Client: The target is an HTH arsR-type domain-containing protein from Micromonosporaceae.

Target sequence: MHERPSGTPPAAETTFALAGAFRALGDPVRLRLLSMIAGAPGGEICVCDLTPAFDLSGPTISHHLRTLREAGLVEAERRASWVYYRPRPEALHRLAEFLQAAEDATSATVH

Starting nanobody: QVQLQESGGGLVQPGGSLRLSCAASGTTIKNANLGWYRQAPGKERELVASIFLGDLATYAESVEGRFTISRDNVKNTLYLQMNSLKPEDTAMYYCRDYNTDSWGQGTQVTVSS

Predicted starting complex, target first:
């Protein structure tokens, strides 16, 4: 069975979404939250473990987490009275691909 | 099992410098979210500096411009370079891994004339 080439670049139709993801990361608190969520050893982290790492109120942290989730960068799951966050690797990969392509283009123009 | 071990504390005169180290085992610090905290006698433990993905660093206002957090991924060690030390920097200094909620045992820094 042959897997079809599916490396078609959907970047043109996702420019709006990509900009939204970068906008969501354009905040010092949200960069730190993403760092903690992405670095979680078990692939997820409870909001109860995120909040103590910041000198911010719980509602403020919740607002930032909602912004990341609505931008498609993280997912939330409620388990009883606890909420867990996980990164969305495919969304992070798209951001990384764009930045890498820009860096590669810059290197090519040095000569 | 994550273990963190601080070292590099000591006695120093005001205006002096020290470099604290936090050696990690049982975890890789390369992309870890890590921090330095300090606790003076009779006070609550307070955040001094943190380091995140891409070596993004944050600092408490009281130490910004004087302290630098960094890591050596090869040695699996977190550092705190402390310059222009003041008597108010006197405290027990602890390193922390935020995601595993692991703490070191601490290293004492004493700044006195």
């Amino acid at each position: 069975m042959h897997e079809r080439p599916s490396g078609t670049p959907p970047a043109a139709e996702t420019t709006f979404a990509l900009a939204g993801a970068f906008r969501a990361l354009g905040d010092p608190v949200r960069l730190r939250l993403l760092s903690m969520i992405a670095g979680a050893p078990g692939g997820e982290i409870c909001v109860c473990d995120l909040t103590p790492a910041f000198d911010l109120s719980g509602p403020t942290i919740s607002h930032h987490l909602r912004t990341l989730r609505e931008a498609g960068l993280v997912e939330a799951e409620r388990r009883a009275s606890w909420v867990y966050y996980r990164p969305r690797p495919e969304a992070l990969h798209r951001l990384a691909e764009f930045l890498q392509a820009a860096e590669d283009a810059t290197s090519a123009t040095v000569h | 099992q994550v273990q963190l071990q601080e070292s590099g504390g000591g006695l120093v005169q005001p205006g002096g410098s020290l470099r604290l180290s936090c050696a990690a085992s049982g975890t890789t610090i390369k992309n870890a979210n890590l921090g330095w905290y300090r606790q003076a006698p009779g006070k609550e433990r307070e955040l001094v500096a943190s380091i995140f993905l891409g070596d993004l660093a944050t600092y408490a206002e009281s130490v910004e411009g004087r302290f630098t957090i960094s890591r050596d991924n090869v040695k699996n060690t977190l550092y705190l370079q402390m310059n222009s030390l003041k008597p108010e920097d006197t405290a027990m200094y602890y390193c922390r891994d935020y995601n595993t909620d692991s703490w070191g045992q601490g290293t004492q820094v004493t700044v006195s004339s």

Consultant: Every structure and binding outcome discussed here is a computed prediction, not a measurement.

Client: Numbering each chain sequentially, what does p.Asn33Arg do in the nanobody's CDR1?

Consultant: It is computed to be unfavorable. Neither the starting design nor this variant has a reliable placement on the target, so no contact explains the difference.

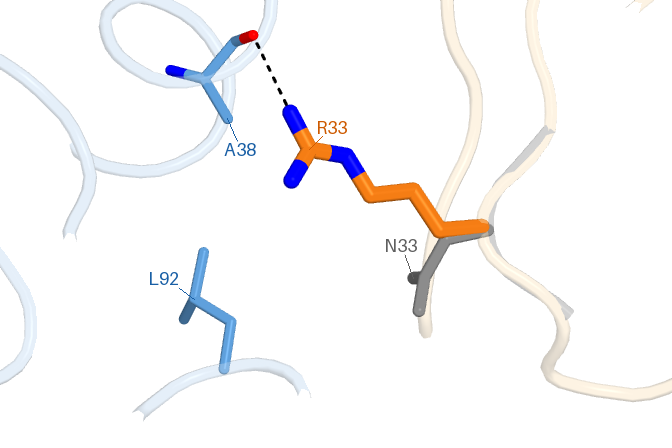
Replacement p.Asn33Arg near target Ala38 and Leu92, with the old binder overlaid on the new pose, the old side chain gray, the new one orange and target residues blue. Here and below, any dashes link polar atoms that lie close in one sampled model; the discussion ignores those that don't recur across predictions.

Client: And an aromatic residue there, p.Asn33Trp?

Consultant: The predicted effect is negative. With the large indole ring, the binding arrangement remains uncertain.

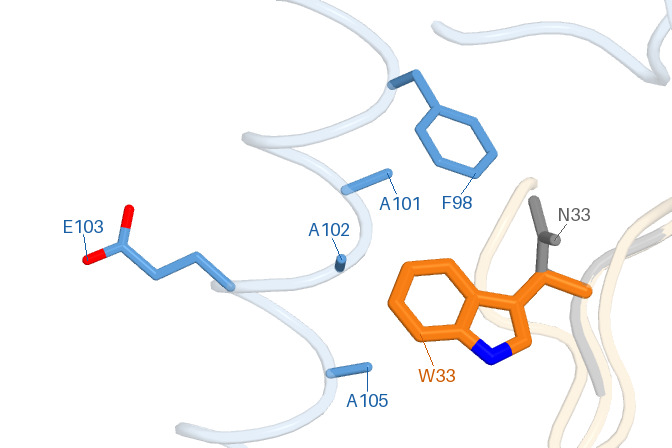
Replacement p.Asn33Trp, overlaid near target Phe98, Ala101, Ala102, Glu103 and Ala105.

Client: What about p.Asn33Gln?

Consultant: This is predicted to destabilize the complex. Glutamine keeps the amide on a longer side chain, but the pose stays unresolved.

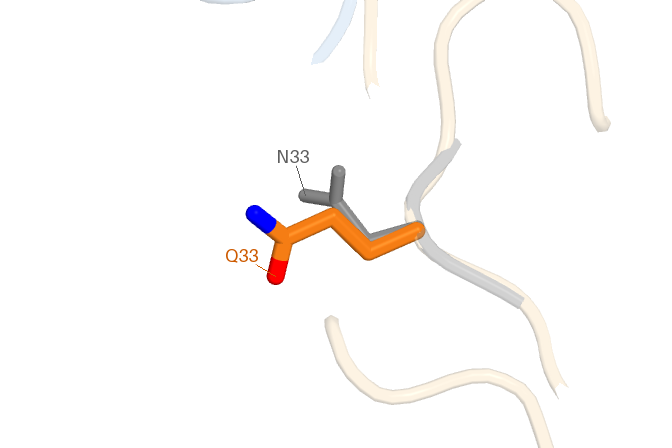
Replacement p.Asn33Gln, with no target residue close enough to draw.

Client: How does p.Asn33Leu fare?

Consultant: It is computed to be unfavorable too. Leucine is close to asparagine in size but nonpolar, and again there are no dependable contacts to interpret.

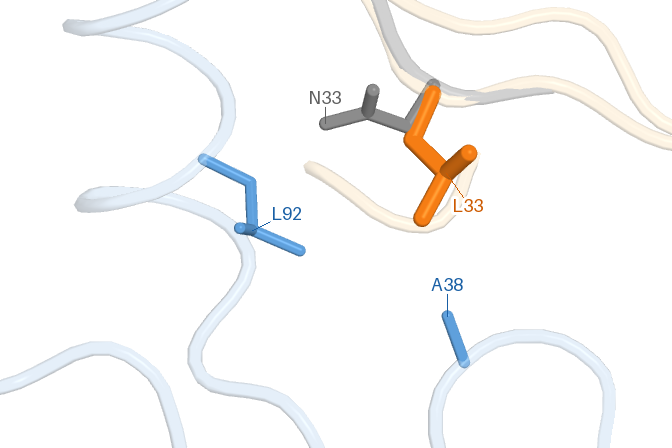
Replacement p.Asn33Leu, overlaid near target Ala38 and Leu92.

Client: In CDR3, what does p.Asn99Phe do?

Consultant: The predicted effect is negative. Exchanging the amide for a ring leaves the placement uncertain, so the starting design remains the parent, the best design so far.

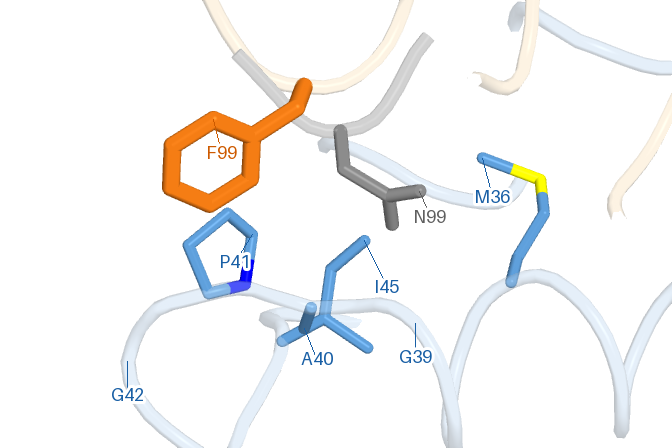
Replacement p.Asn99Phe with target Met36, Gly39, Ala40, Pro41, Gly42 and Ile45.

Client: And p.Leu56Met in CDR2?

Consultant: The modelled interface improves. A credible pose emerges, with binder Met56 resting against target Leu31 and Arg32. Flexible, unbranched methionine may fit this helical surface more easily than leucine. This variant becomes the parent.

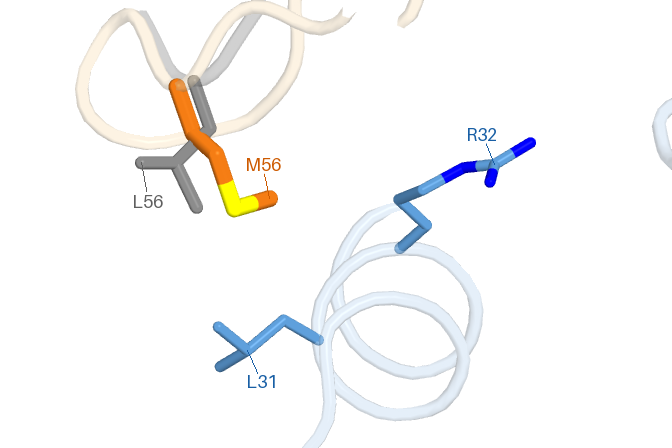
Replacement p.Leu56Met with target Leu31 and Arg32.

Client: What does p.Asn33Leu do on this parent?

Consultant: It is predicted to destabilize the complex greatly. In the parent, binder Asn33 hydrogen-bonds to the side chain and backbone of target Ser35, and lies against Ser35 and Met36. Leucine cannot make those bonds, which plausibly explains why the pose becomes unreliable.

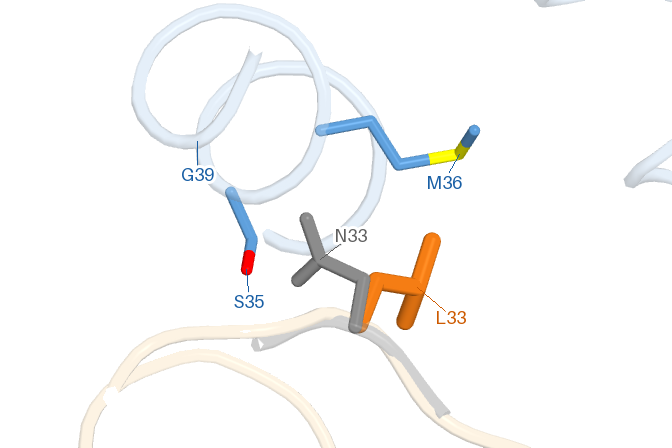
Replacement p.Asn33Leu, overlaid on the parent's pose with target Ser35, Met36 and Gly39.

Client: What about p.Thr58Ala in CDR2?

Consultant: This is computed to be favorable, and it is carried forward. Alanine touches target Arg32 as threonine does, so the hydroxyl seems dispensable. Elsewhere, binder Asn99 trades a hydrogen bond to the target's Met36 backbone for contact with Gly39. These changes do not clearly explain the gain.

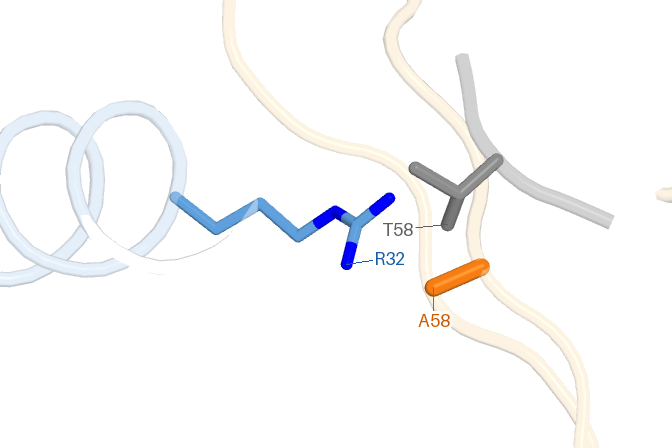
Replacement p.Thr58Ala with target Arg32.

Client: And p.Tyr98Phe in CDR3?

Consultant: The modelled interface deteriorates sharply. Binder Tyr98 sits against target Met36 and Ala53, and removing just its hydroxyl leaves no trustworthy pose. That hydroxyl has no identified hydrogen bond to the target, so the size of the loss is unexplained.

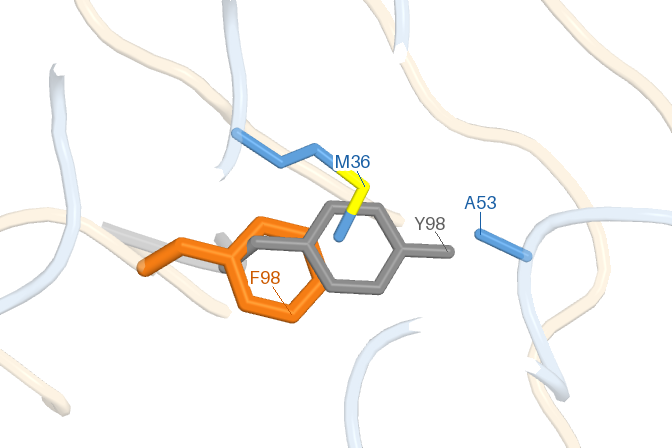
Replacement p.Tyr98Phe with target Met36 and Ala53.

Client: What happens with a charge there, p.Tyr98Asp?

Consultant: The predicted effect is negative. Aspartate forms a salt bridge with target Arg32 but gives up Met36 and Ala53, and the nanobody shifts. Binder Ser50 gains a hydrogen bond to Arg32, and binder Phe52 moves from Met36 to Leu31. Binder Met56 loses Leu31, while Ala58 loses Arg32. The new charge pair apparently cannot repay the lost packing.

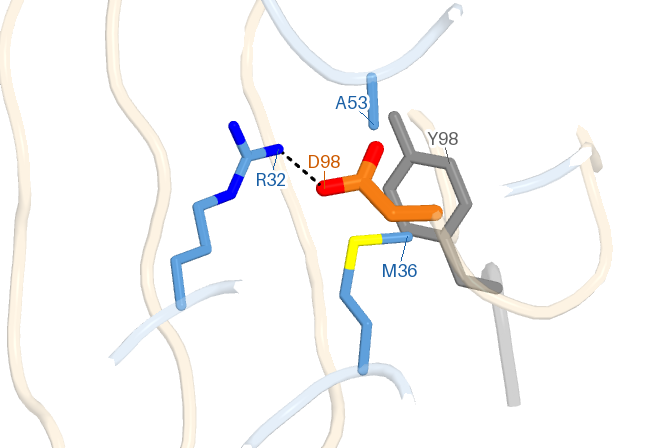
Replacement p.Tyr98Asp with target Arg32, Met36 and Ala53.

Client: How does p.Ala58Asp compare with the parent?

Consultant: It is predicted to stabilize the complex. Binder Asp58 keeps the contact with target Arg32 and adds a salt bridge, while the backbone of binder Ala57 gains a hydrogen bond to the same arginine. The acid probably helps because this position already faces the positive charge. This is the new parent.

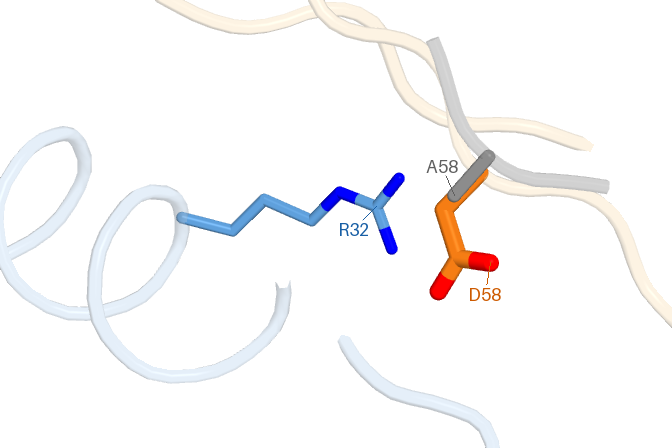
Replacement p.Ala58Asp with target Arg32.

Client: With Asp58 present, what does p.Tyr98Phe do?

Consultant: It is computed to be unfavorable, though less severely than before. The ring retains target Met36 and Ala53, and binder Asn99 regains its bond to the Met36 backbone. However, binder Leu47 and Phe52 both lose target Phe54, suggesting that tyrosine helps seat the surrounding interface.

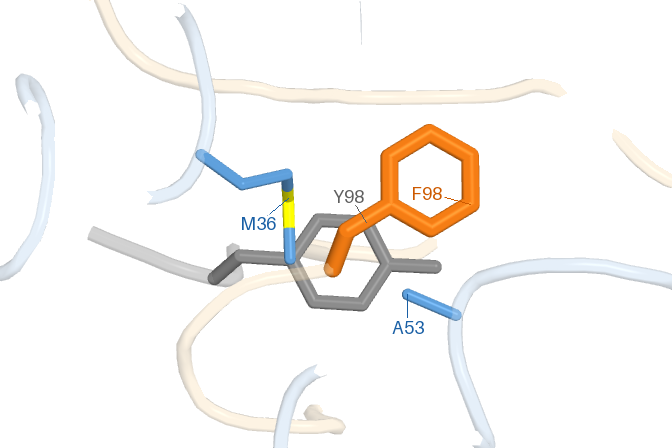
Replacement p.Tyr98Phe in the Asp58 background, with target Met36 and Ala53.

Client: And next door, p.Asn99Leu?

Consultant: The predicted effect is strongly negative. Asparagine touches only target Gly39, whereas leucine also reaches Met36, Ala40 and Pro41. But the pose moves: binder Tyr37 loses its hydrogen bond to the target's Pro52 backbone, and binder Leu47 and Phe52 come away from target Phe54. The local gain seems to cost more important contacts elsewhere.

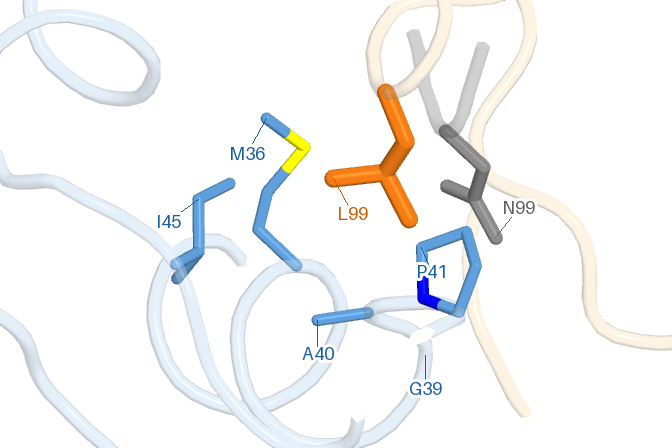
Replacement p.Asn99Leu, overlaid with target Met36, Gly39, Ala40, Pro41 and Ile45.

Client: What about p.Phe52Tyr in CDR2?

Consultant: The modelled interface deteriorates markedly. Binder Phe52 nestles among target Arg32, Ser35, Met36 and Phe54, while tyrosine keeps only Arg32 and Ser35. The nanobody shifts, and although its Asn99 bonds to the Met36 backbone, its Tyr37 and Ala57 lose their hydrogen bonds and its Leu47 leaves target Phe54. This largely nonpolar spot probably accommodates a hydroxyl poorly.

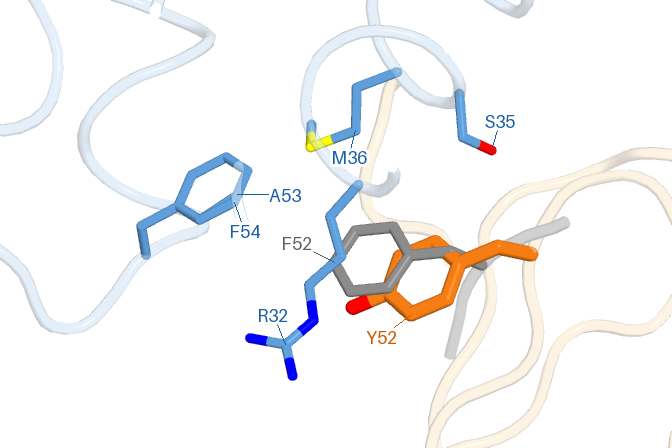
Replacement p.Phe52Tyr with target Arg32, Ser35, Met36, Ala53 and Phe54.

Client: How does p.Leu53Asp fare in the same loop?

Consultant: It is computed to be highly unfavorable. Binder Leu53 leans on target Ser35 and hydrogen-bonds to it through its own backbone, but the variant has no dependable pose. Aspartate has the same backbone, so the likelier problem is a charge replacing a nonpolar contact.

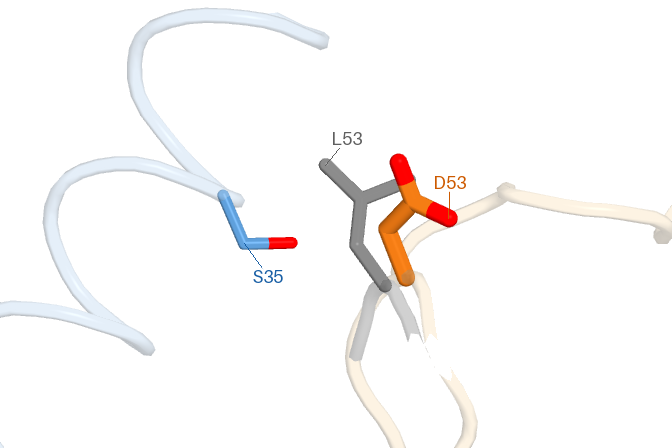
Replacement p.Leu53Asp, overlaid on the parent's pose with target Ser35.

Client: And p.Phe52Val?

Consultant: A large destabilization of the complex is predicted, and the placement becomes uncertain. Valine is nonpolar but presumably too short to span target Arg32, Ser35, Met36 and Phe54. Together with the tyrosine result, this suggests that both size and polarity matter here.

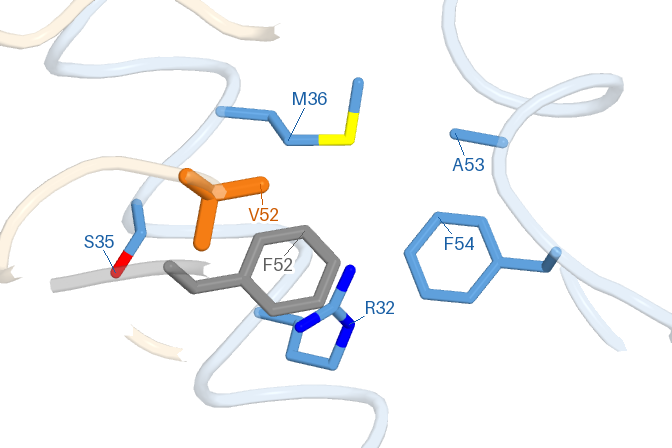
Replacement p.Phe52Val with target Arg32, Ser35, Met36, Ala53 and Phe54.

Client: What does p.Gly54Leu do in CDR2?

Consultant: The predicted effect is positive, and the replacement is kept. Neither glycine nor leucine touches the target consistently, so contacts do not account for it. Leucine might restrict the loop's flexibility, but that is conjecture.

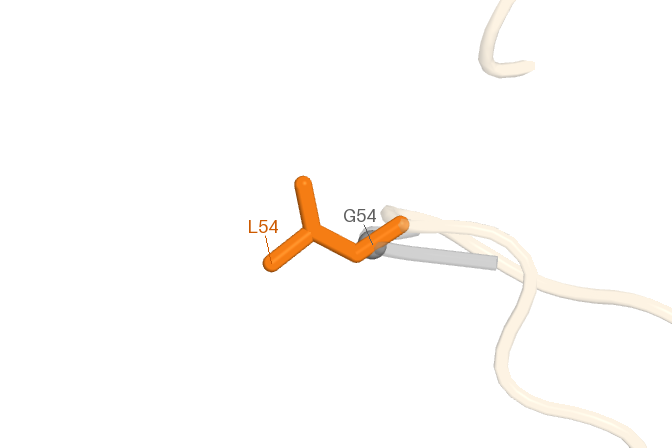
Replacement p.Gly54Leu, with no target residue close enough to draw.

Client: And p.Tyr98Ser?

Consultant: The modelled interface deteriorates substantially. Serine still touches target Met36 but loses Ala53. Binder Tyr37 gains contact with target Pro52, while binder Asp101 comes near the like-charged target Asp49. Lost packing and repulsion may both contribute, and a hydroxyl without the ring appears insufficient.

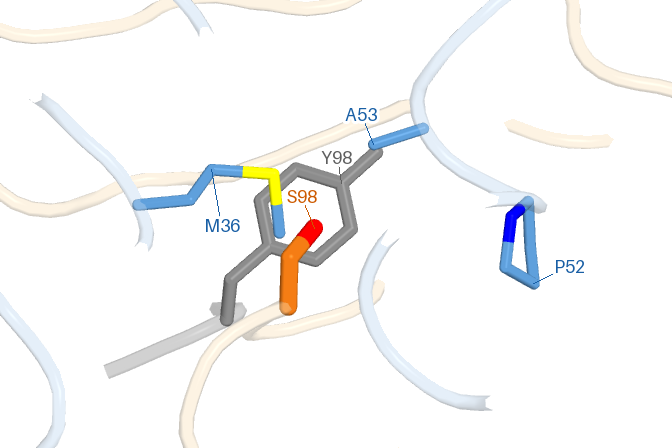
Replacement p.Tyr98Ser with target Met36, Pro52 and Ala53.

Client: Which design is best overall?

Consultant: The one carrying p.Gly54Leu/p.Leu56Met/p.Thr58Asp, all in CDR2. It is predicted to bind far better than the starting nanobody, with a confidently modelled interface.

Final sequence: QVQLQESGGGLVQPGGSLRLSCAASGTTIKNANLGWYRQAPGKERELVASIFLLDMADYAESVEGRFTISRDNVKNTLYLQMNSLKPEDTAMYYCRDYNTDSWGQGTQVTVSS

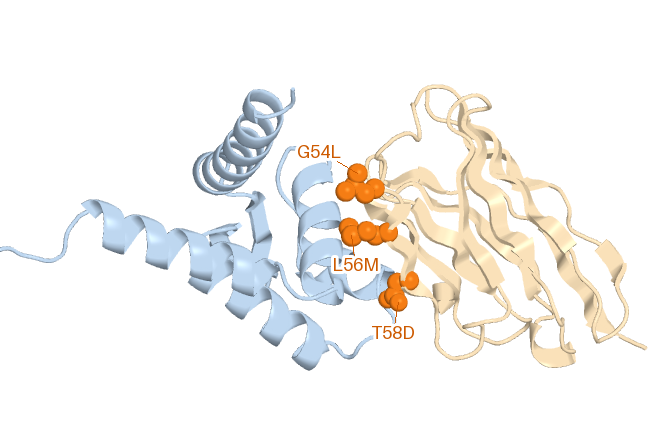
The whole final complex, with the target pale blue, the binder pale orange and side chains that differ from the start as orange spheres.

Client: What does this target want from a binder?

Consultant: The predictions favor covering the target's helical Leu31, Arg32, Ser35 and Met36, together with its stretch from Pro52 to Asp55. On the binder, they favor methionine at 56 against Leu31 and Arg32, aspartate at 58 pairing with Arg32, and asparagine at 33 hydrogen-bonding to Ser35, with Leu53 alongside. Position 52 suits phenylalanine, reaching target Met36 and Phe54, and position 98 suits tyrosine, against target Met36 and Ala53. Asparagine is preferred at 99, and leucine over glycine at 54 for unclear reasons.

Binder Tyr37, Leu47, Ser50 and Glu61 hold the target's Pro52 to Asp55 stretch in the model, though no variant replaces them.

The predictions argue against exchanging the binder's Asn33, shrinking the rings at 52 and 98, adding a hydroxyl at 52 or removing it at 98, putting an acid at 53, and placing larger nonpolar residues at 99. Above all, they disfavor gaining a salt bridge or extra local packing at the expense of the existing pose.